Mutating an antibody Fv against a Campylobacter concisus periplasmic protein

The target is a periplasmic protein from Campylobacter concisus: MKKVLLFLAVIALNVSAVTSEEVEKSWDNMVNAMAEMRPVYTMKYANELRNQCLKGENCLACEKFIKIPIAAAGLAKFSDSKLGTKLLGMVESYANKIYDHGCHKIGCKAICDLAK

The starting Fv, numbered sequentially along each chain: VH: QVQLQQSDAELVKPGASVKISCKASGYTITNYFIHWVKQKPEQGLEWIGYIYLKLGIVKYNEKFKGKATLTADKSSSTAYMQLNSLTSEDSAVYFCKMQGPGYWGQGTTLTVSS VL: DIVMTQSQKFMSTSLGNRVSVTCKASQNIRDGVAWFQQKPGQSPKTLIYSASTRASGVPDRFTGSGSGTDFTLTINNVQSEDLAEYFCQQIRQTPRTFGGGTKLEIK

Predicted complex (target, then binder):
């Protein structure tokens, strides 16, 4: 076996630092902030989920992130909050990156199914 | 004006279950987080949990897991809290509340008496 | 769980006075506090959220201040209808927790 191939395989196997526990914590924090109508904190944790998806190999982060538009549509009914609009804008601006990473790079079924 | 209308007071026996309702006028309740709060004069206010049906999210205070079950029905625009295995410690006023600075329901008094 | 402490269980004041209700969190919650008013025989009403933001319809004489662990609800020009119990709640994390309440008497 070639030392270079083994070294590259070890590097590739070590690319994901994001655990499902970390993803669930960021999701819970985002939902908690949404439950109190707190835009700054909601956006903070939504951005964490985005980064967890794009920087890792844990499909759960990408799957959680694509659920945000569902919540945003309901929350847009609150006047003056702007939280729904902010969430929709963030999701739209990263949609292609999330799809490319989630489906093409790490093979998340739920993300690939968005194209169907 | 948004109002949360709760079901009437309940008098029940120990061991029974009860289902308290919370209906929003003017809104589709499933678009919002609905919180539930217990109040006893000597023990103050306790947060039970919230439900957000749009994403299928239910979150409980660990103290109330197994005691309370939160559900909601989109077609009737009503949230529900079921309390199981009732004891005298469950006698309280129970409120539903809209998320954030939202309105509180009028409260439902539950009396558990033998 | 984050413990919210209202050290003043009872306060008494006169019409027109200024009164301050305090609340302390057991850990830093930034601005993650809400204040509620409960008049005798009624459900709670939201006064302040995120430490200092008044809810819709709340008079300007109610102000909230503080951050971190120490929070204050100030009632200026106290009116007779301010006879109530006042609660703080941390809204930073689950489970939400309430202070023990402060009962305000108006003489």
């Amino acid at each position: 076996m070639k030392k270079v191939l083994l070294f590259l395989a070890v590097i590739a196997l070590n690319v994901s630092a994001v655990t499902s526990e970390e993803v669930e914590k960021s999701w819970d924090n985002m939902v908690n902030a949404m439950a109190e109508m707190r835009p700054v904190y909601t956006m903070k944790y939504a951005n964490e989920l985005r980064n967890q998806c794009l920087k890792g190999e844990n499909c759960l982060a990408c799957e959680k992130f694509i659920k945000i538009p569902i919540a945003a549509a309901g929350l847009a009914k609150f006047s003056d909050s702007k939280l729904g609009t902010k969430l929709l804008g963030m999701v739209e601006s990263y949609a292609n990156k999330i799809y490319d990473h989630g489906c093409h790079k790490i093979g998340c079924k739920a993300i690939c199914d968005l194209a169907k | 004006q948004v109002q949360l209308q709760q079901s009437d007071a309940e008098l029940v026996k120990p061991g029974a279950s009860v289902k308290i309702s919370c209906k929003a006028s003017g809104y589709t309740i499933t678009n919002y987080f609905i919180h539930w709060v217990k109040q006893k004069p000597e023990q103050g206010l306790e947060w039970i949990g919230y439900i957000y049906l749009k994403l299928g999210i239910v979150k409980y205070n660990e103290k109330f897991k197994g005691k309370a079950t939160l559900t909601a029905d989109k077609s009737s625009s009503t949230a529900y809290m079921q309390l199981n295995s009732l004891t005298s410690e469950d006698s309280a006023v129970y409120f539903c509340k809209m998320q954030g600075p939202g309105y509180w329901g009028q409260g439902t008094t539950l009396t558990v008496s033998s | 769980d984050i413990v919210m402490t209202q050290s003043q269980k009872f306060m008494s004041t006169s019409l027109g006075n200024r009164v301050s209700v305090t609340c302390k969190a057991s850990q830093n919650i930034r601005d993650g506090v809400a204040w509620f008013q409960q008049k005798p025989g009624q459900s709670p009403k939201t006064l302040i959220y995120s430490a200092s933001t008044r809810a819709s319809g709340v008079p300007d004489r109610f102000t909230g201040s503080g951050s971190g662990t120490d929070f204050t609800l100030t009632i200026n020009n106290v009116q007779s209808e301010d006879l109530a119990e006042y609660f703080c709640q941390q809204i930073r994390q689950t489970p939400r927790t309430f202070g023990g309440g402060t009962k305000l008497e108006i003489k």

Nobody has measured binding here, and all structures and outcomes come from a prediction model.

The first candidate is heavy-chain L55Q, and predicted binding deteriorates sharply. In the parent sequence, this CDR-H2 leucine rests against the target's W27, I70 and A71. With glutamine there is no reliable model of the complex, plausibly because a polar amide suits that greasy patch poorly.

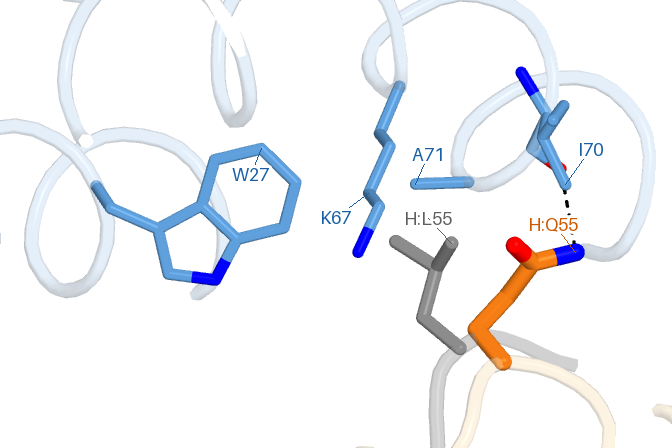
Heavy-chain L55Q near target W27, I70 and A71, with the old side chain gray, the new one orange and target residues blue. In every panel, a dashed line is a polar contact in that particular model; the discussion ignores those that don't recur across predictions.

With light-chain R30D, the modelled interaction is essentially undisturbed. The CDR-L1 arginine lies against target Y41, close to the similarly charged target K44. Aspartate removes that repulsion and hydrogen-bonds to Y41, but hydrogen bonds from light-chain D31 and heavy-chain Q99 disappear, which may cancel the gain. The parent sequence stays.

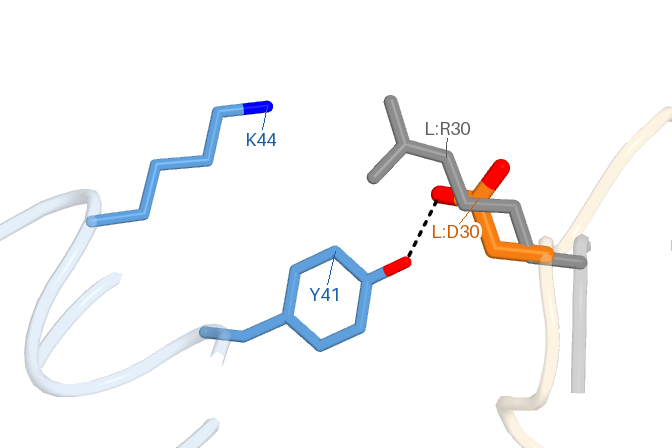
Light-chain R30D beside target Y41 and K44.

According to the prediction, heavy-chain Y32E/Y52W/G100L with light-chain I91D binds far worse than the parent sequence. The original residues contact the target's F78, A71, A35 and E36/R38, respectively. The candidate has no dependable pose, and although trading hydrophobic packing for two carboxylates looks costly, no single mutation can be blamed.

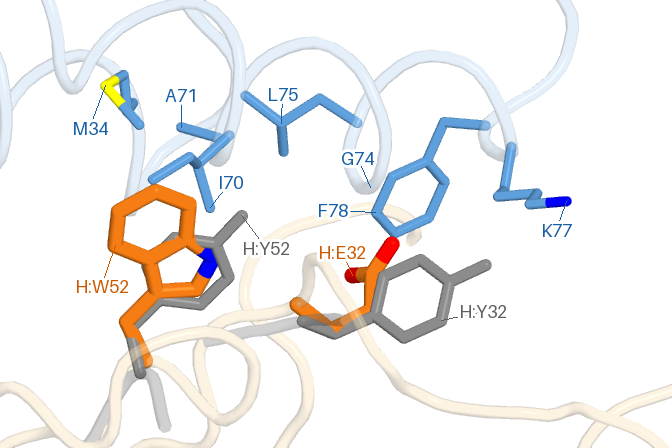
Heavy-chain Y52W and Y32E overlaid on the parent pose, near target A71, G74 and F78.

Heavy-chain I57Y with light-chain I91V/T94H/R96K seems to strongly disfavor complex formation. Heavy-chain I57 normally touches target V31, while the three CDR-L3 residues cover target N32, E36 and R38. The model cannot place this candidate with confidence, so the four effects stay tangled.

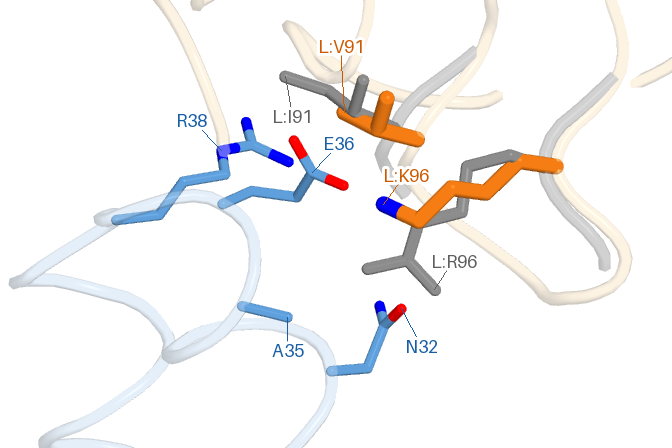
Light-chain R96K and I91V overlaid on the parent pose, near target N32, E36 and R38.

Predicted binding after heavy-chain L55P drops steeply, with no trustworthy pose. Proline is nonpolar, but it is short and constrains the backbone. Together with the glutamine result, this suggests that the target's W27/I70/A71 patch needs a hydrophobic side chain with leucine's reach.

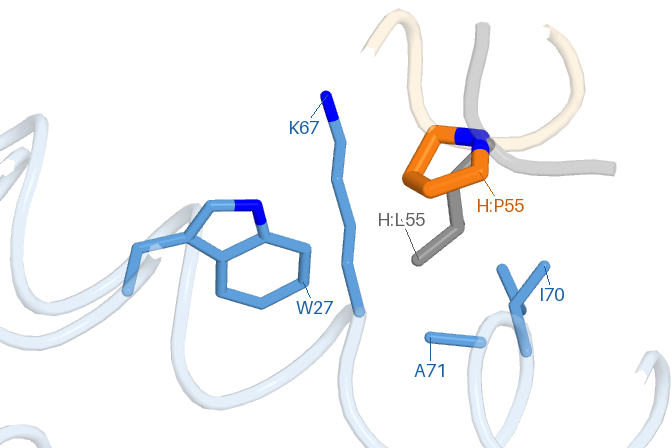
Heavy-chain L55P facing target W27, I70 and A71.

Heavy-chain F33M badly undermines the computed interaction. The CDR-H1 phenylalanine covers V31, M34 and A35 on a target helix, and methionine yields no convincing complex. Both are hydrophobic, so the broad, rigid ring is probably what matters.

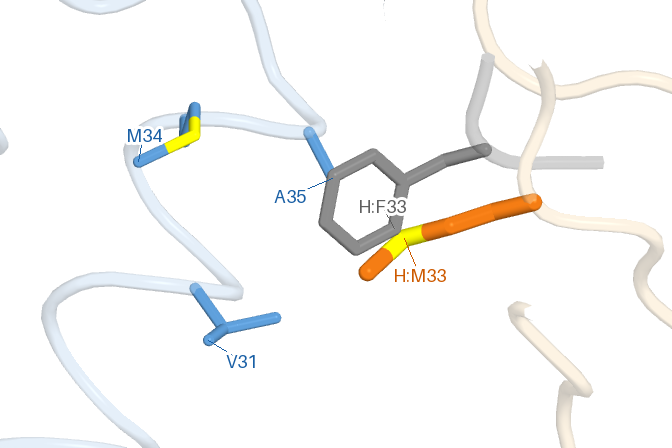
Heavy-chain F33M against target V31, M34 and A35.

The heavy-chain N31T candidate is predicted to bind much worse than the parent sequence. The asparagine only packs against target G74, yet threonine leaves the pose uncertain. That one contact does not explain so large a loss.

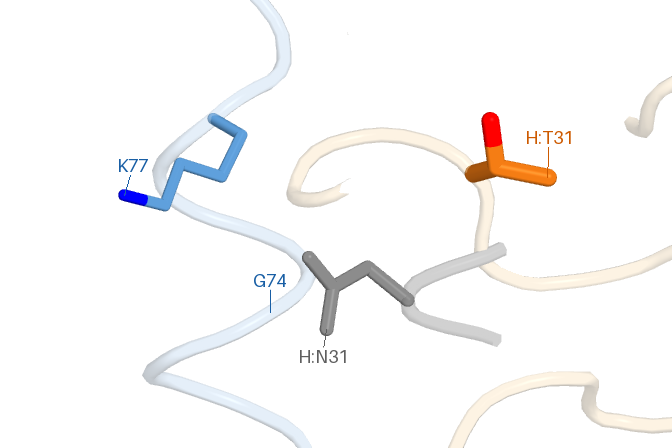
Heavy-chain N31T overlaid on the parent pose, near target G74 and K77.

Heavy-chain N31F/M98I/G100F with light-chain R96F appears to weigh heavily against complex formation. In the parent sequence, heavy-chain N31 meets target G74, M98 grazes target F78 and G100 makes a backbone hydrogen bond to target A35, while light-chain R96 engages target N32 and E36. No reliable pose emerges. Crowding by the new rings is possible, but the cause is not isolated.

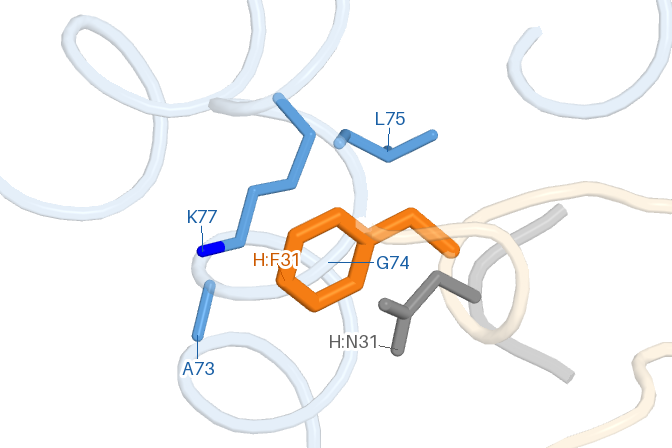
Heavy-chain N31F overlaid on the parent pose, near target G74, L75 and K77.

After light-chain R96L, predicted binding falls a long way. The CDR-L3 arginine hydrogen-bonds to target N32, including its backbone, and both packs and forms a salt bridge with target E36. Leucine cannot make those polar bonds and apparently offers too little in exchange, leaving no credible pose.

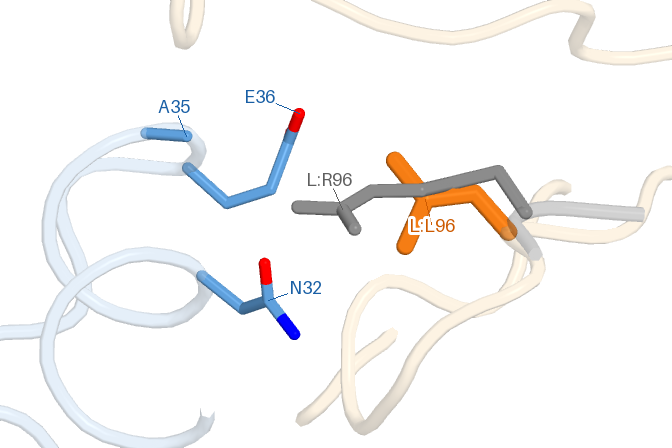
Light-chain R96L beside target N32, A35 and E36.

The modelled interaction is severely undermined by heavy-chain H35V. Histidine hydrogen-bonds to the backbone of target A35, which the shorter, nonpolar valine side chain cannot do. That loss may be why the model no longer settles on a complex.

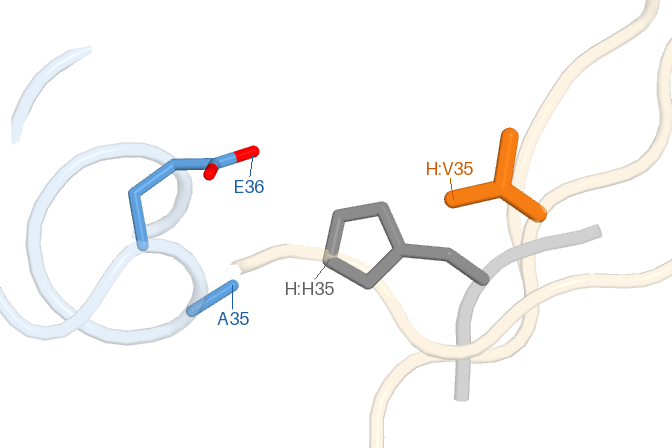
Heavy-chain H35V near target A35 and E36.

The prediction puts heavy-chain Y32I/Y52L/Q99I with light-chain R96Y far below the parent sequence. The mutations remove aromatic rings from the target's F78 and A71 and replace side chains that hydrogen-bond around its N32 and M34. No firm pose remains to show which change matters.

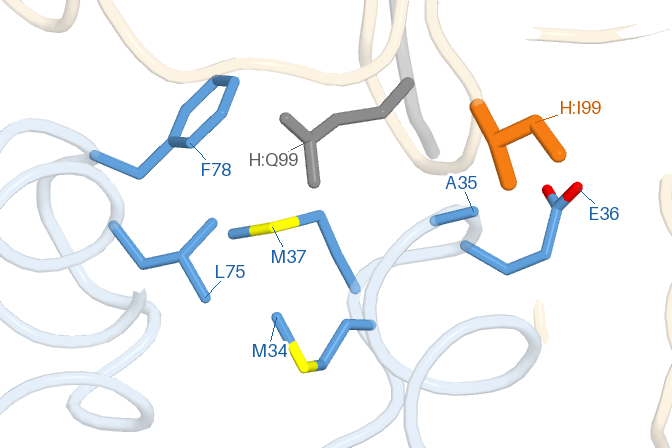
Heavy-chain Q99I overlaid on the parent pose, near target M34, M37 and F78.

Light-chain R30E seems to strongly favor complex formation. Glutamate keeps the packing on target Y41, removes the repulsion with target K44, and adds a salt bridge to target R38 and a hydrogen bond to target Y45. Aspartate makes neither new bond, so the extra methylene probably supplies the reach. Elsewhere, heavy-chain P101 and light-chain Y49 gain contact with target M37, while CDR-H2 loses some with target V31 and A71. This becomes the parent sequence.

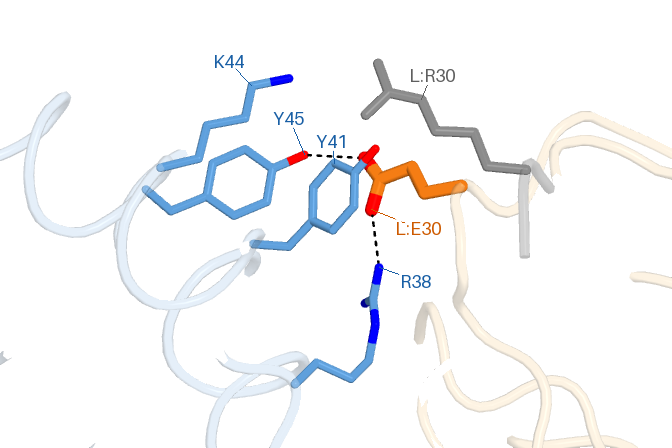
Light-chain R30E among target R38, Y41, K44 and Y45.

Predicted binding after heavy-chain P101Q remains comparable. The CDR-H3 proline sits against target M37, whereas glutamine only brushes target D80. Heavy-chain L55 regains target A71, perhaps compensating. The proline is kept.

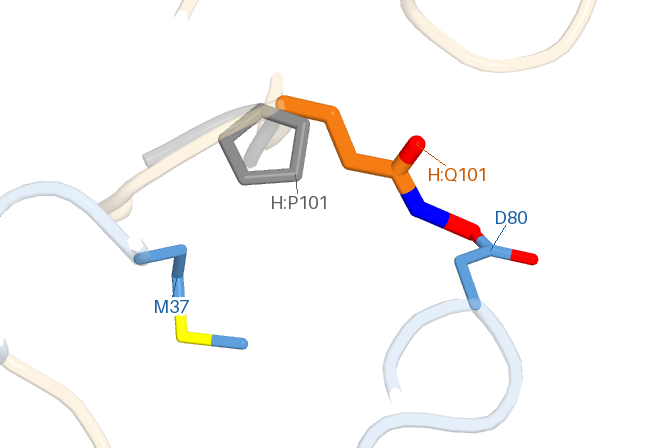
Heavy-chain P101Q near target M37 and D80.

Light-chain D31Y greatly weakens the computed interaction. The aspartate forms a salt bridge with target R38 and lies against target Y41. Tyrosine gives no dependable pose, likely because it replaces that charge pair with a bulky neutral ring.

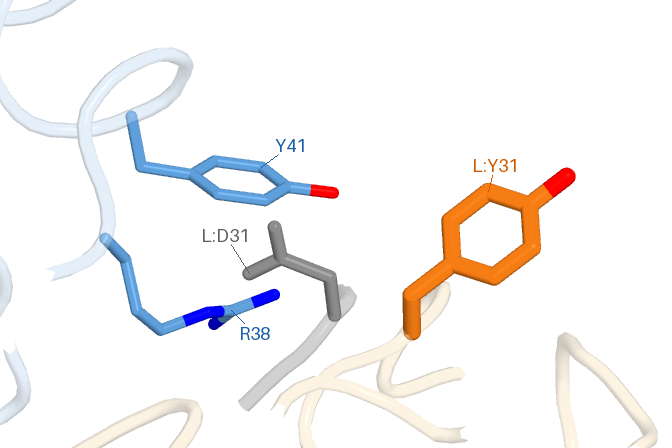
Light-chain D31Y beside target R38 and Y41.

The light-chain E30K candidate is predicted to bind far worse than the parent sequence. Lysine still touches target Y41, but loses the bonds to target R38 and Y45 and puts a positive charge back near target K44. Light-chain D31, Y49 and R92 also lose contacts. The pattern at this position points to a preference for a long acidic side chain.

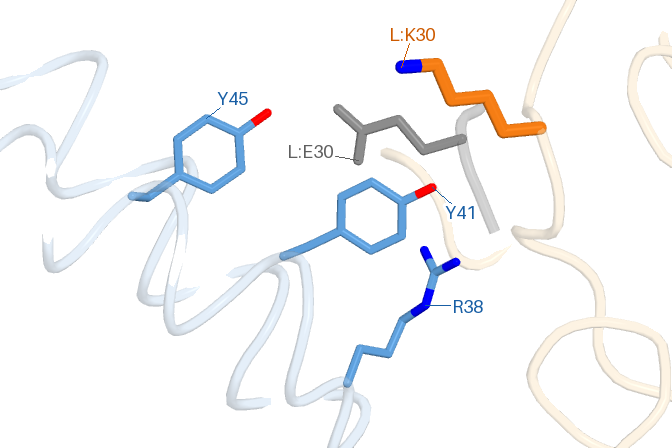
Light-chain E30K near target R38, Y41 and Y45.

Light-chain R96F, now on its own, appears to favor complex formation. Phenylalanine gives up arginine's hydrogen bonds and salt bridge and instead packs against target N32, A35 and E36. Heavy-chain H35 gains packing there and a hydrogen bond to E36, though light-chain T94 loses its bond to N32. A flat ring may fill this space better than leucine, but leucine and the earlier combination containing R96F were tested without R30E, so the background could matter too. R96F joins the parent sequence.

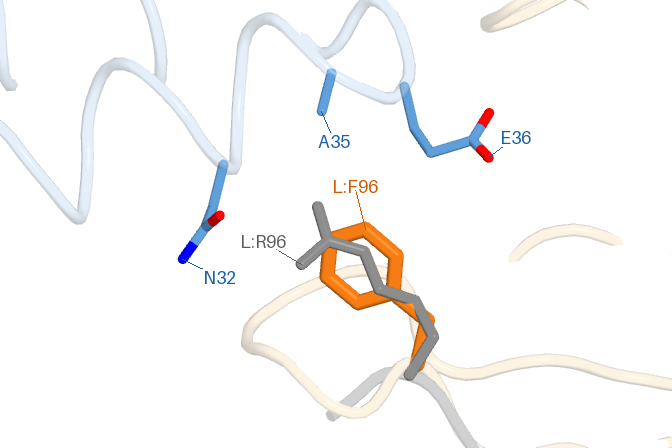
Light-chain R96F against target N32, A35 and E36.

Predicted binding improves with heavy-chain Y32F/Y50F/Q99G plus light-chain I91V. In the heavy chain, F32 keeps the contact with target F78, and F50 trades a hydrogen bond to target N32 for packing on target V31. G99 gives up glutamine's bond to the target M34 backbone and hardly touches the target. Light-chain V91 still packs on target E36 and hydrogen-bonds to target R38 through its backbone. Heavy-chain Y27 and K59 pick up target F78 and N32, respectively. Smaller side chains may let the surfaces settle together, but none can be credited individually. All four are kept.

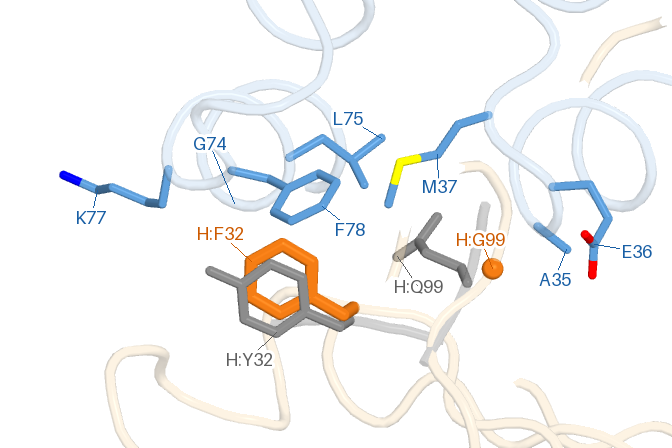
Heavy-chain Q99G and Y32F near target A35, E36, M37 and F78.

The best design overall therefore carries heavy-chain Y32F/Y50F/Q99G and light-chain R30E/I91V/R96F. It has a confidently modelled interface and is predicted to bind far better than the starting Fv.

Its sequence is: VH: QVQLQQSDAELVKPGASVKISCKASGYTITNFFIHWVKQKPEQGLEWIGFIYLKLGIVKYNEKFKGKATLTADKSSSTAYMQLNSLTSEDSAVYFCKMGGPGYWGQGTTLTVSS VL: DIVMTQSQKFMSTSLGNRVSVTCKASQNIEDGVAWFQQKPGQSPKTLIYSASTRASGVPDRFTGSGSGTDFTLTINNVQSEDLAEYFCQQVRQTPFTFGGGTKLEIK

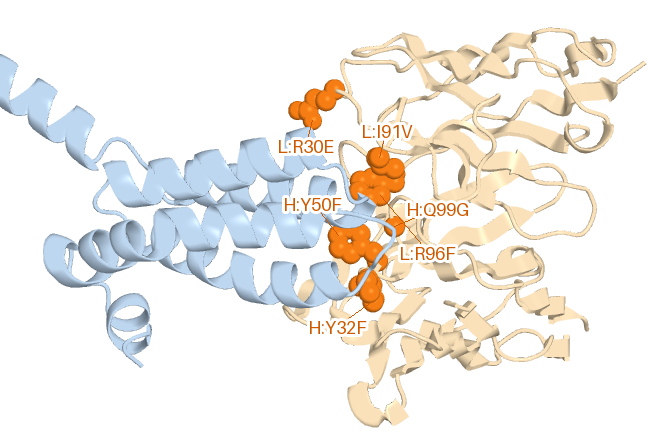
The final complex, with the target pale blue, the binder pale orange and side chains that differ from the start as orange spheres.

The predictions favor a binder that covers the target's hydrophobic patches with well-fitting side chains: a ring at heavy-chain 33 over V31/M34/A35, leucine at heavy-chain 55 against W27 and I70, and aromatics beside F78. Near target A35 and E36, they favor a hydrogen-bonding histidine at heavy-chain 35 and, in the R30E background, phenylalanine at light-chain 96. Around target R38, Y41 and Y45, they favor acids, with glutamate at light-chain 30 and aspartate at light-chain 31.

The changes to avoid, by the same predictions, are a positive charge at light-chain 30, tyrosine at light-chain 31, leucine at light-chain 96, a polar residue or proline at heavy-chain 55, and losing the heavy-chain F33 ring or H35 hydrogen bond. Heavy-chain N31 is also best left alone, even though its contact looks minor.